# Designing a minibinder against a TfoX family protein

A lone cysteine sits on an exposed strand of the target, a TfoX family protein from Hyphomicrobiales. The 89-residue starting binder pairs its first strand with that strand and lays its second helix across the hydrophobic surface alongside. All structures and binding outcomes here are computed predictions, with nothing measured at the bench.

Target sequence: MFGGAGVYCDGLMFGLVAGEVLYFRVDAGNGAAFAAEGLEPFTYQARGRDVVLPYRRVPERLFDDPDEMTAWAREALAAARRAAARRRPRHGRSRP

Starting binder: LKVRIMVTGRDPEELLRYFEENYPDFKGRARAFRGRDPETGEEVTYLELEYVPGYKPRPMDIKSKEDLLFYLMSVAPAVQNEEEEEEAQ

A model of the two together, with the target as the first chain:
Amino acid sequence: MFGGAGVYCDGLMFGLVAGEVLYFRVDAGNGAAFAAEGLEPFTYQARGRDVVLPYRRVPERLFDDPDEMTAWAREALAAARRAAARRRPRHGRSRP
Amino acid sequence: LKVRIMVTGRDPEELLRYFEENYPDFKGRARAFRGRDPETGEEVTYLELEYVPGYKPRPMDIKSKEDLLFYLMSVAPAVQNEEEEEEAQ
Repeated sequence: MFGGAGVYCDGLMFGLVAGEVLYFRVDAGNGAAFAAEGLEPFTYQARGRDVVLPYRRVPERLFDDPDEMTAWAREALAAARRAAARRRPRHGRSRP
Repeated sequence: LKVRIMVTGRDPEELLRYFEENYPDFKGRARAFRGRDPETGEEVTYLELEYVPGYKPRPMDIKSKEDLLFYLMSVAPAVQNEEEEEEAQ
């Protein structure tokens, strides 16, 4: 257990809190903004391995700006929804 | 639409009361209950909020993990409201 807490919308985790730090779900659709500010990914250890989850620390300024926080959360939820779509039975899918 | 947080080491009734004191607009729309983390099997407390149409988050002074989680619970309805406005057009 990494001792964190998750935030879910309709069963999809889009945010997590660990060590008093907020992380949002990222993918190729929103990750550039996080990388441009040097925001670190969330990692934890399991079974002697480092596990890197697709979550990155948010800029601290978001806590003072609800409109910006909402915009970043929207992108995080969108990333979570894209990930869920890849795991559900789909109408069509890529083949190797 | 339901937003849920999962925390450890908290009593459900106390967590719910603390949430409602900080977010009175959500009074009667949230519930708290015990469960287990499906990844670890650890006993946890869930706080679950039903969607509140038209809610807009307000800044708050974040002093604890719980404040942070509560704030995020309030942000998710704002995201959903934007999506519903687009569909209504």

## Trial 1: L1H and V7M

Binder Leu1 rests against target Cys9, while binder Val7 grazes target Ala5. Together, L1H and V7M are predicted to favor binding, and both are kept. His1 now hydrogen-bonds to target Asp10, while Met7 remains peripheral. A polar partner for that carboxylate may explain the gain, though the edits are not separated.

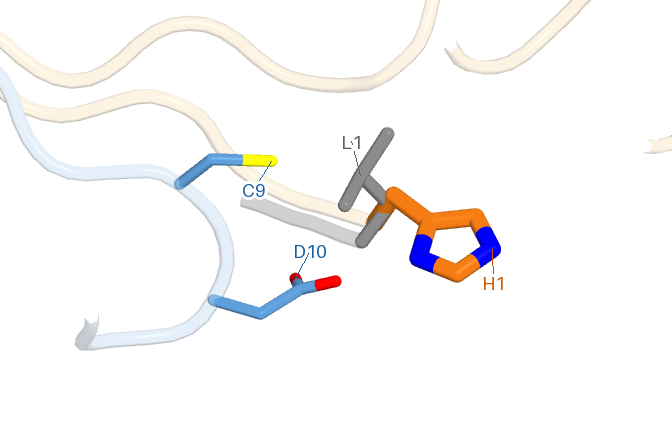
L1H beside target Cys9 and Asp10, with the old side chain gray, the new one orange and target residues blue. Only one of the repeated predictions is pictured each time, with dashes for its possible hydrogen bonds; the text counts only contacts that most of the models share.

## Trial 2: M7W and T40I

Binder Met7 and Thr40 only brush target Ala5 and Met1, respectively. M7W with T40I appears to compromise predicted binding, and the pair is dropped. The variant cannot be placed reliably, so crowding by tryptophan is only a guess.

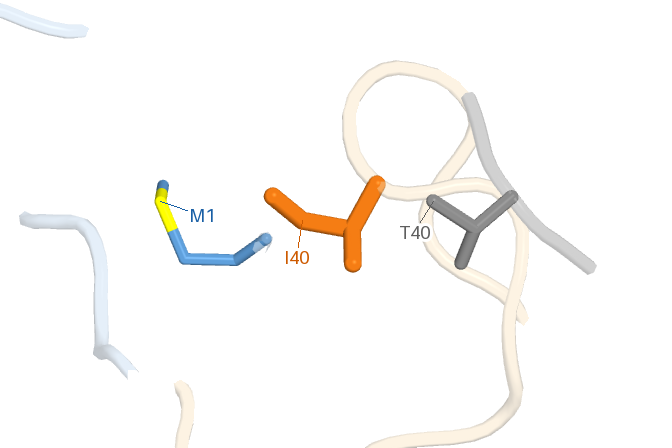
T40I near target Met1, with the variant laid onto the earlier design's pose.

## Trial 3: K65R and E86D

On the binder's second helix, Lys65 lies against target Val17 and Glu86 forms a salt bridge with target Arg74. With K65R and E86D, binding is expected to be comparable, and neither is adopted. Both charges and both contacts survive, which probably explains the tie.

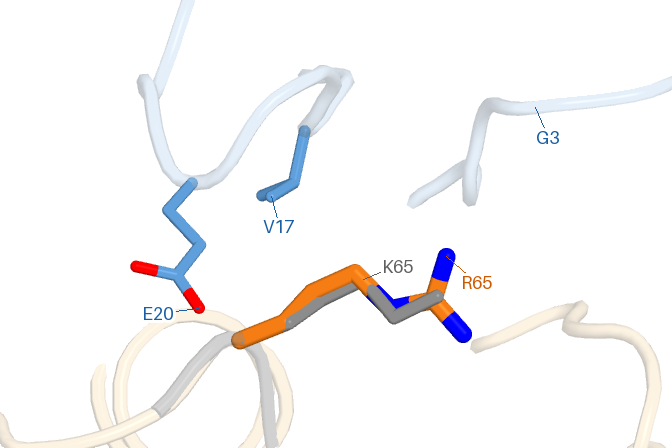
K65R with target Gly3, Val17 and Glu20.

## Trial 4: L69A, Y71D and E82L

Binder Leu69 covers target Ala5 and Val17, Tyr71 meets target Phe63 and Met69, and Glu82 pairs with target Arg74. Predicted affinity goes down with these three edits, which are discarded. Each replacement only skims its old partners. Lost hydrophobic packing, a carboxylate beside nonpolar groups and a broken salt bridge could all contribute.

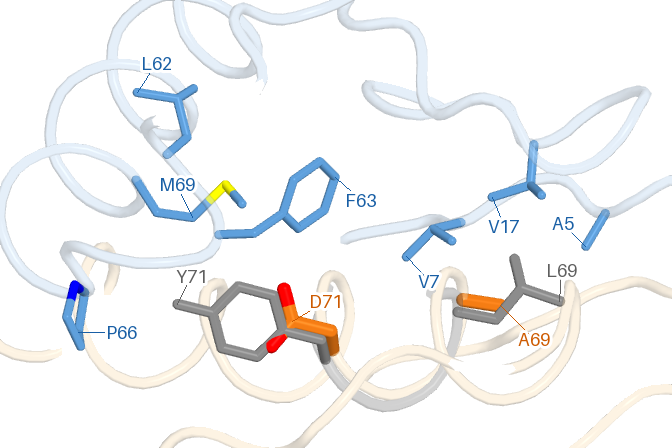
Y71D and L69A with target residues including Ala5, Val17, Phe63 and Met69.

## Trial 5: T8A, F26L and Q80L

Binder Thr8 and Phe26 have no lasting target contact, while Gln80, on the second helix, touches target Cys9. With all three edits, modelled engagement is enhanced, giving the best design so far. Leu80 keeps the contact, and its nonpolar side chain may suit cysteine better. Binder Tyr71 also gains a hydrogen bond to the backbone of target Leu62, so indirect effects are possible.

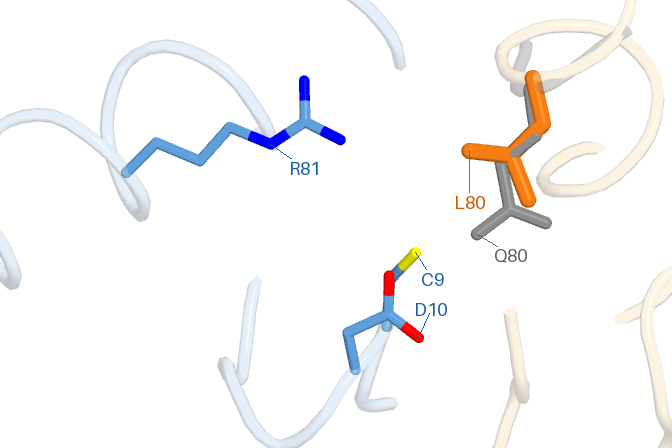
Q80L beside target Cys9, Asp10 and Arg81.

## Trial 6: I62S, Y71F and E83K

Binder Ile62, in a loop, and Tyr71 both touch target Phe63, and Glu83 pairs with target Arg81. Applied to the best design so far, the edits disfavor predicted binding and are set aside. Ser62 and Lys83 disengage, while Phe71 still packs but cannot hydrogen-bond to target Leu62. New contacts from the binder loop apparently fail to offset these losses, and lysine may be repelled by the target arginine.

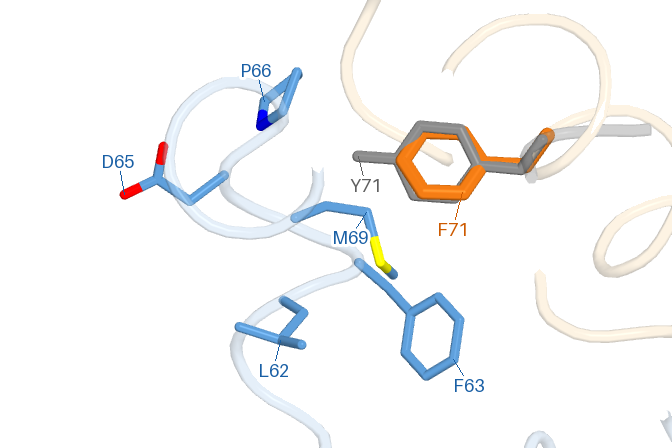
Y71F with target residues including Leu62, Phe63 and Met69.

## Trial 7: R4I and E86M

Binder Arg4 pairs through its backbone with target Tyr8, and Glu86 bridges to target Arg74. R4I with E86M appears neutral in the prediction and is not retained. Ile4 keeps the strand hydrogen bond, which needs no particular side chain. Met86 loses the salt bridge, suggesting that it is dispensable.

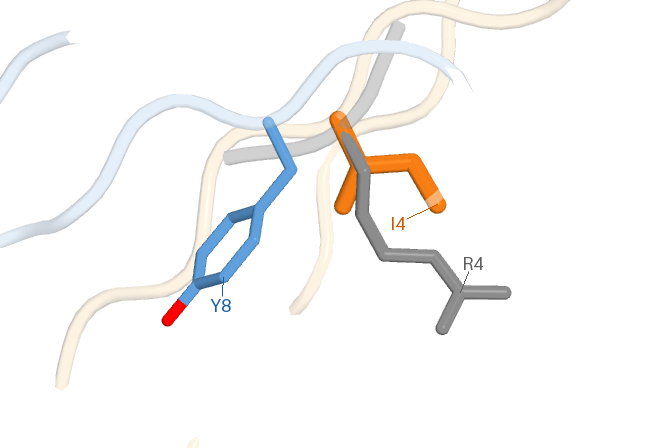
R4I alongside target Tyr8.

## Trial 8: K63V, Y71R and E86D

Binder Lys63 grazes target Glu20, Tyr71 engages target Leu62, Phe63 and Met69, and Glu86 reaches target Arg74. If these edits are made, binding is expected to be poorer, so they are left behind. Val63 and Asp86 hold no steady contact. Arg71 hydrogen-bonds to the backbone of target Phe63 but leaves Met69, and an aromatic ring may simply cover this nonpolar patch better.

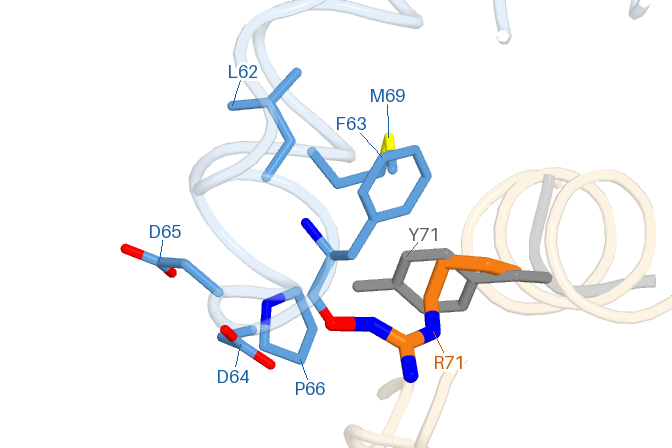
Y71R with target residues including Leu62, Phe63 and Met69.

## Trial 9: R4Q, I5E and E82Y

Binder Arg4 pairs with target Tyr8, Ile5 lightly touches target Gly6 and Val7, and Glu82 bridges to target Arg74. Computed affinity falls sharply, and the edits are rejected. There is no trustworthy pose to inspect. Position 4 has tolerated isoleucine, so I suspect the new charge near target Val7 or the missing acid at binder position 82, without being able to exclude R4Q.

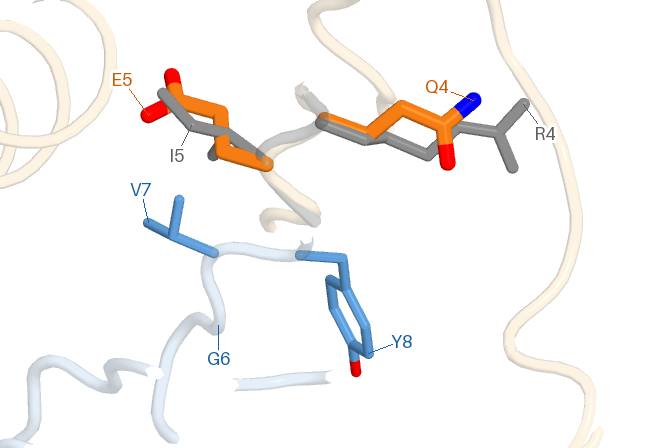
R4Q and I5E with target Gly6, Val7 and Tyr8.

## Trial 10: V3Y, L72Q and E83Q

Binder Val3 skims the target strand, Leu72 nestles among target Val7, Phe14, Leu22 and Phe24, and Glu83 pairs with target Arg81. With these edits, modelled engagement is impaired, and none is kept. Tyr3 gains packing, but Gln72 retains only target Leu22 and Phe24, and Gln83 loses the salt bridge. Putting a polar amide in a hydrophobic pocket is probably part of the cost.

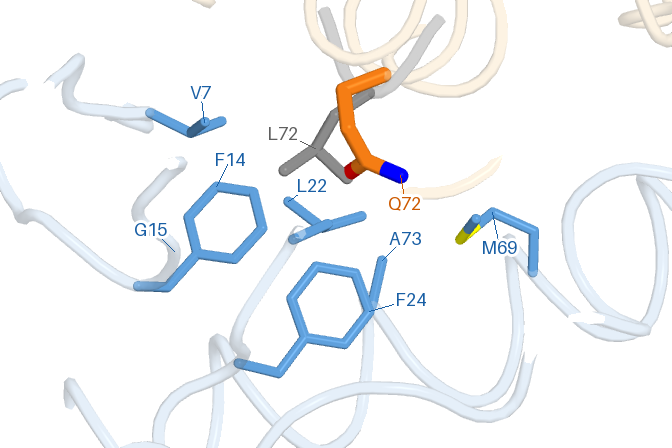
L72Q among target residues including Val7, Phe14, Leu22 and Phe24.

## Trial 11: H1Q, P77S and E84A

Binder His1 hydrogen-bonds to target Asp10, while Pro77 and Glu84, in the second helix, make no steady contact. The three edits are predicted to favor binding and are carried forward. Gln1 touches Asp10 without the hydrogen bond, and binder Tyr71 loses its bond too. However, binder Ala76 now meets target Phe14, and Ile5 settles against target Val7. Removing a proline may let the helix seat better, although nothing isolates that edit.

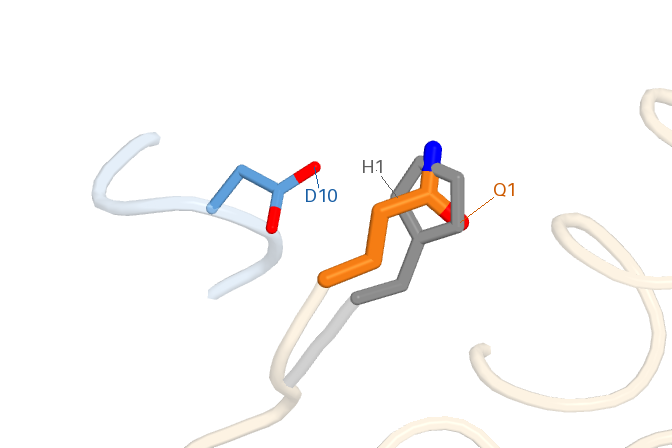
H1Q next to target Asp10.

## Trial 12: M7V, N22H and K56R

Binder Met7 brushes target Ala5, and Asn22 and Lys56 have no stable partner on the target. The set appears neutral for predicted binding and is not adopted. The replacements stay just as peripheral, which fits the result.

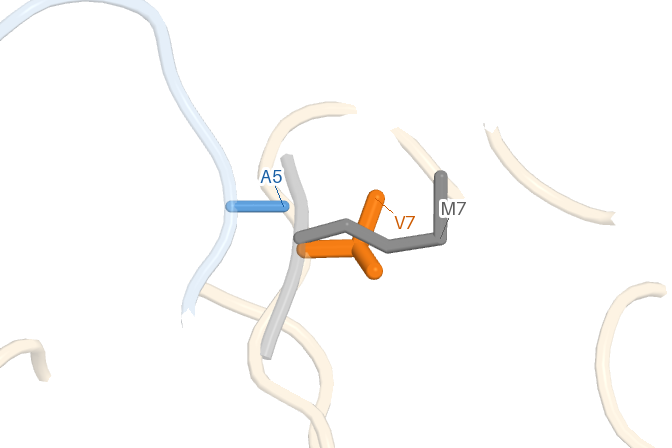
M7V near target Ala5.

## Trial 13: K65F and L72F

Binder Lys65 lies on target Val17, and Leu72 sits against target Val7, Leu22 and Phe24. With both phenylalanines, binding is expected to be far poorer, and the pair is dropped. Each ring touches more of the target, with Phe72 adding Phe14 and Gly15, yet binder Val75 and Val79 lose target Thr70. The extra bulk may prop the helix away from the surface.

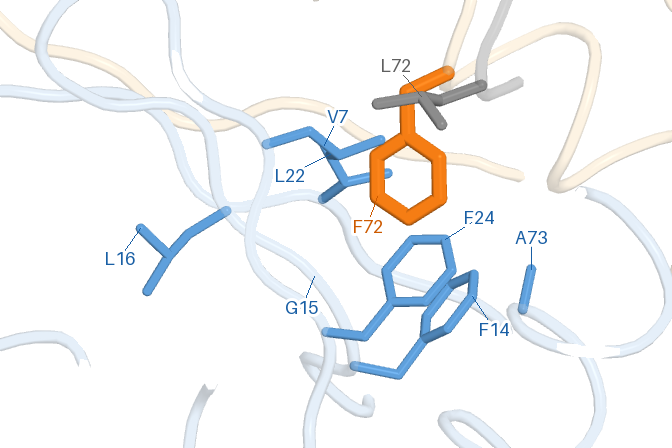
L72F with target residues including Val7, Phe14, Gly15, Leu22 and Phe24.

## Trial 14: M7V, E14R and E87A

Binder Met7 grazes target Ala5, while Glu14 and Glu87 make no lasting contact. Predicted affinity is flat, so the best design so far stands. Binder Val7 now sits more closely against Ala5, apparently to little effect.

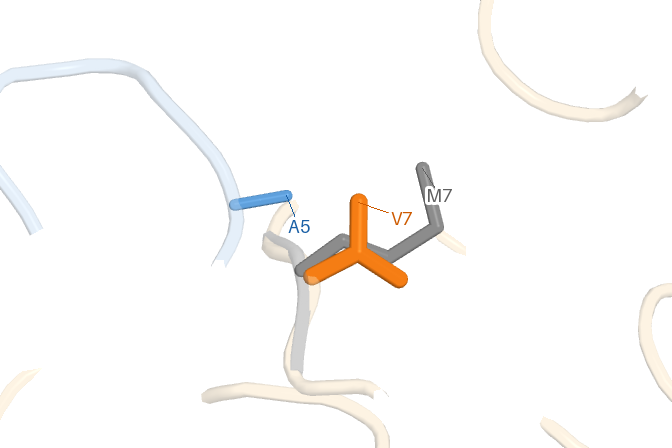
M7V beside target Ala5.

## Trial 15: D37A, V75A and L80V

Binder Asp37, on the second strand, hydrogen-bonds to the backbone of target Met1. Binder Val75 covers target Met69 and Thr70, and Leu80 touches target Cys9. With all three shortened, modelled engagement is impaired, and the edits are discarded. Ala37 lets go, and Ala75 and Val80 scarcely reach their partners, so the loss plausibly reflects a looser fit.

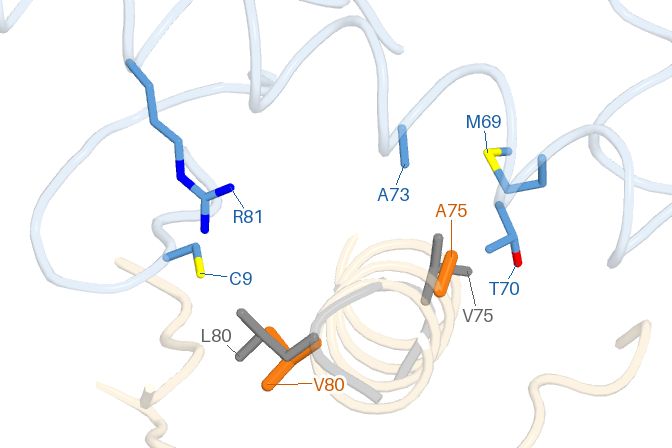
V75A and L80V with target residues including Cys9, Met69 and Thr70.

## Trial 16: Y18F and D67S

Binder Tyr18 and Asp67, on the first and second helices, have no persistent target contact. The two edits are computed to be neutral for binding and are not kept. Neither replacement engages the target, which probably explains why little changes.

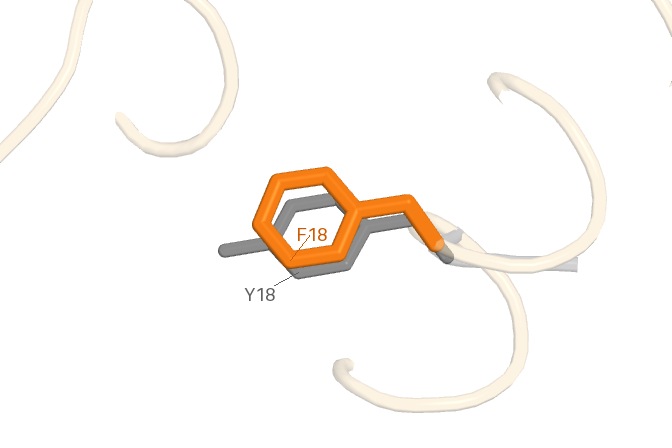
Y18F, with no target residue close enough to draw.

## Trial 17: K65A, L72F and E86Y

Binder Lys65 touches target Val17, Leu72 occupies the hydrophobic pocket, and Glu86 pairs with target Arg74. These edits appear to compromise predicted binding severely and are rejected. Ala65 shifts to target Glu20, Tyr86 disengages, and Phe72 again spreads to target Phe14 and Gly15 as binder Val79 loses target Thr70. An oversized ring is the simplest explanation here and in trial 13, although both variants also remove Lys65.

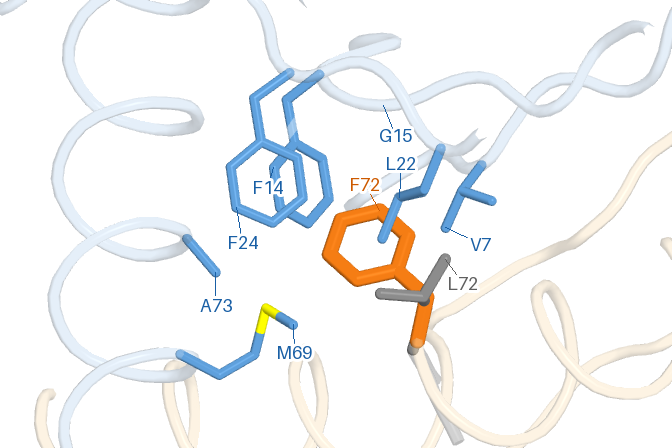
L72F among target residues including Val7, Phe14, Leu22 and Phe24.

## The overall best design

The design from trial 11 is predicted to bind far better than the start. It carries L1Q, V7M, T8A, F26L, P77S, Q80L and E84A.

Final binder: QKVRIMMAGRDPEELLRYFEENYPDLKGRARAFRGRDPETGEEVTYLELEYVPGYKPRPMDIKSKEDLLFYLMSVASAVLNEEAEEEAQ

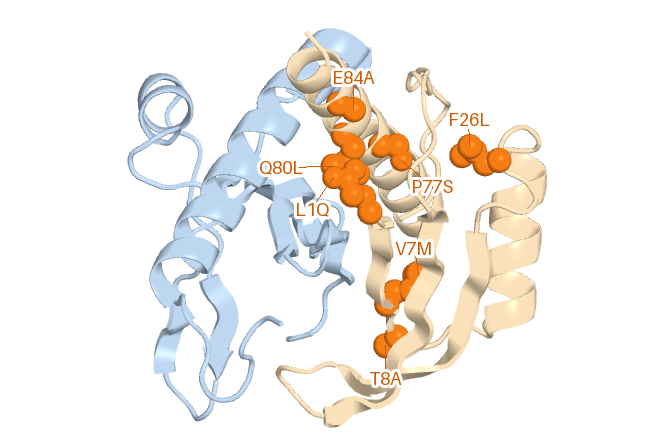
The final complex, with the target pale blue, the binder pale orange and side chains that differ from the start as orange spheres.

## What this target wants from a binder

The predictions favor a binder strand whose positions 2, 4 and 6 pair through the backbone with target Asp10, Tyr8 and Gly6. The best design also has nonpolar Ile5 against target Val7 and a polar first residue beside target Asp10.

Along the binder helix, they favor closely fitted hydrophobic side chains: Leu72 in the pocket of target Val7, Leu22 and Phe24, supported by Leu69, Tyr71, Val75 and Leu80. Binder Leu68, Val79 and the loop prolines 57 and 59 also pack, but are untested. Acidic Glu82 and Glu83 complement target Arg74 and Arg81, whereas Glu86 seems optional.

With the caution that every edit comes in combination, the predictions argue against a polar or bulkier residue at binder position 72, charges at 5 or 71, smaller side chains at 62, 69, 75 or 80, and losing the acids at 82 and 83. They also hint that the helix is better without a proline at 77.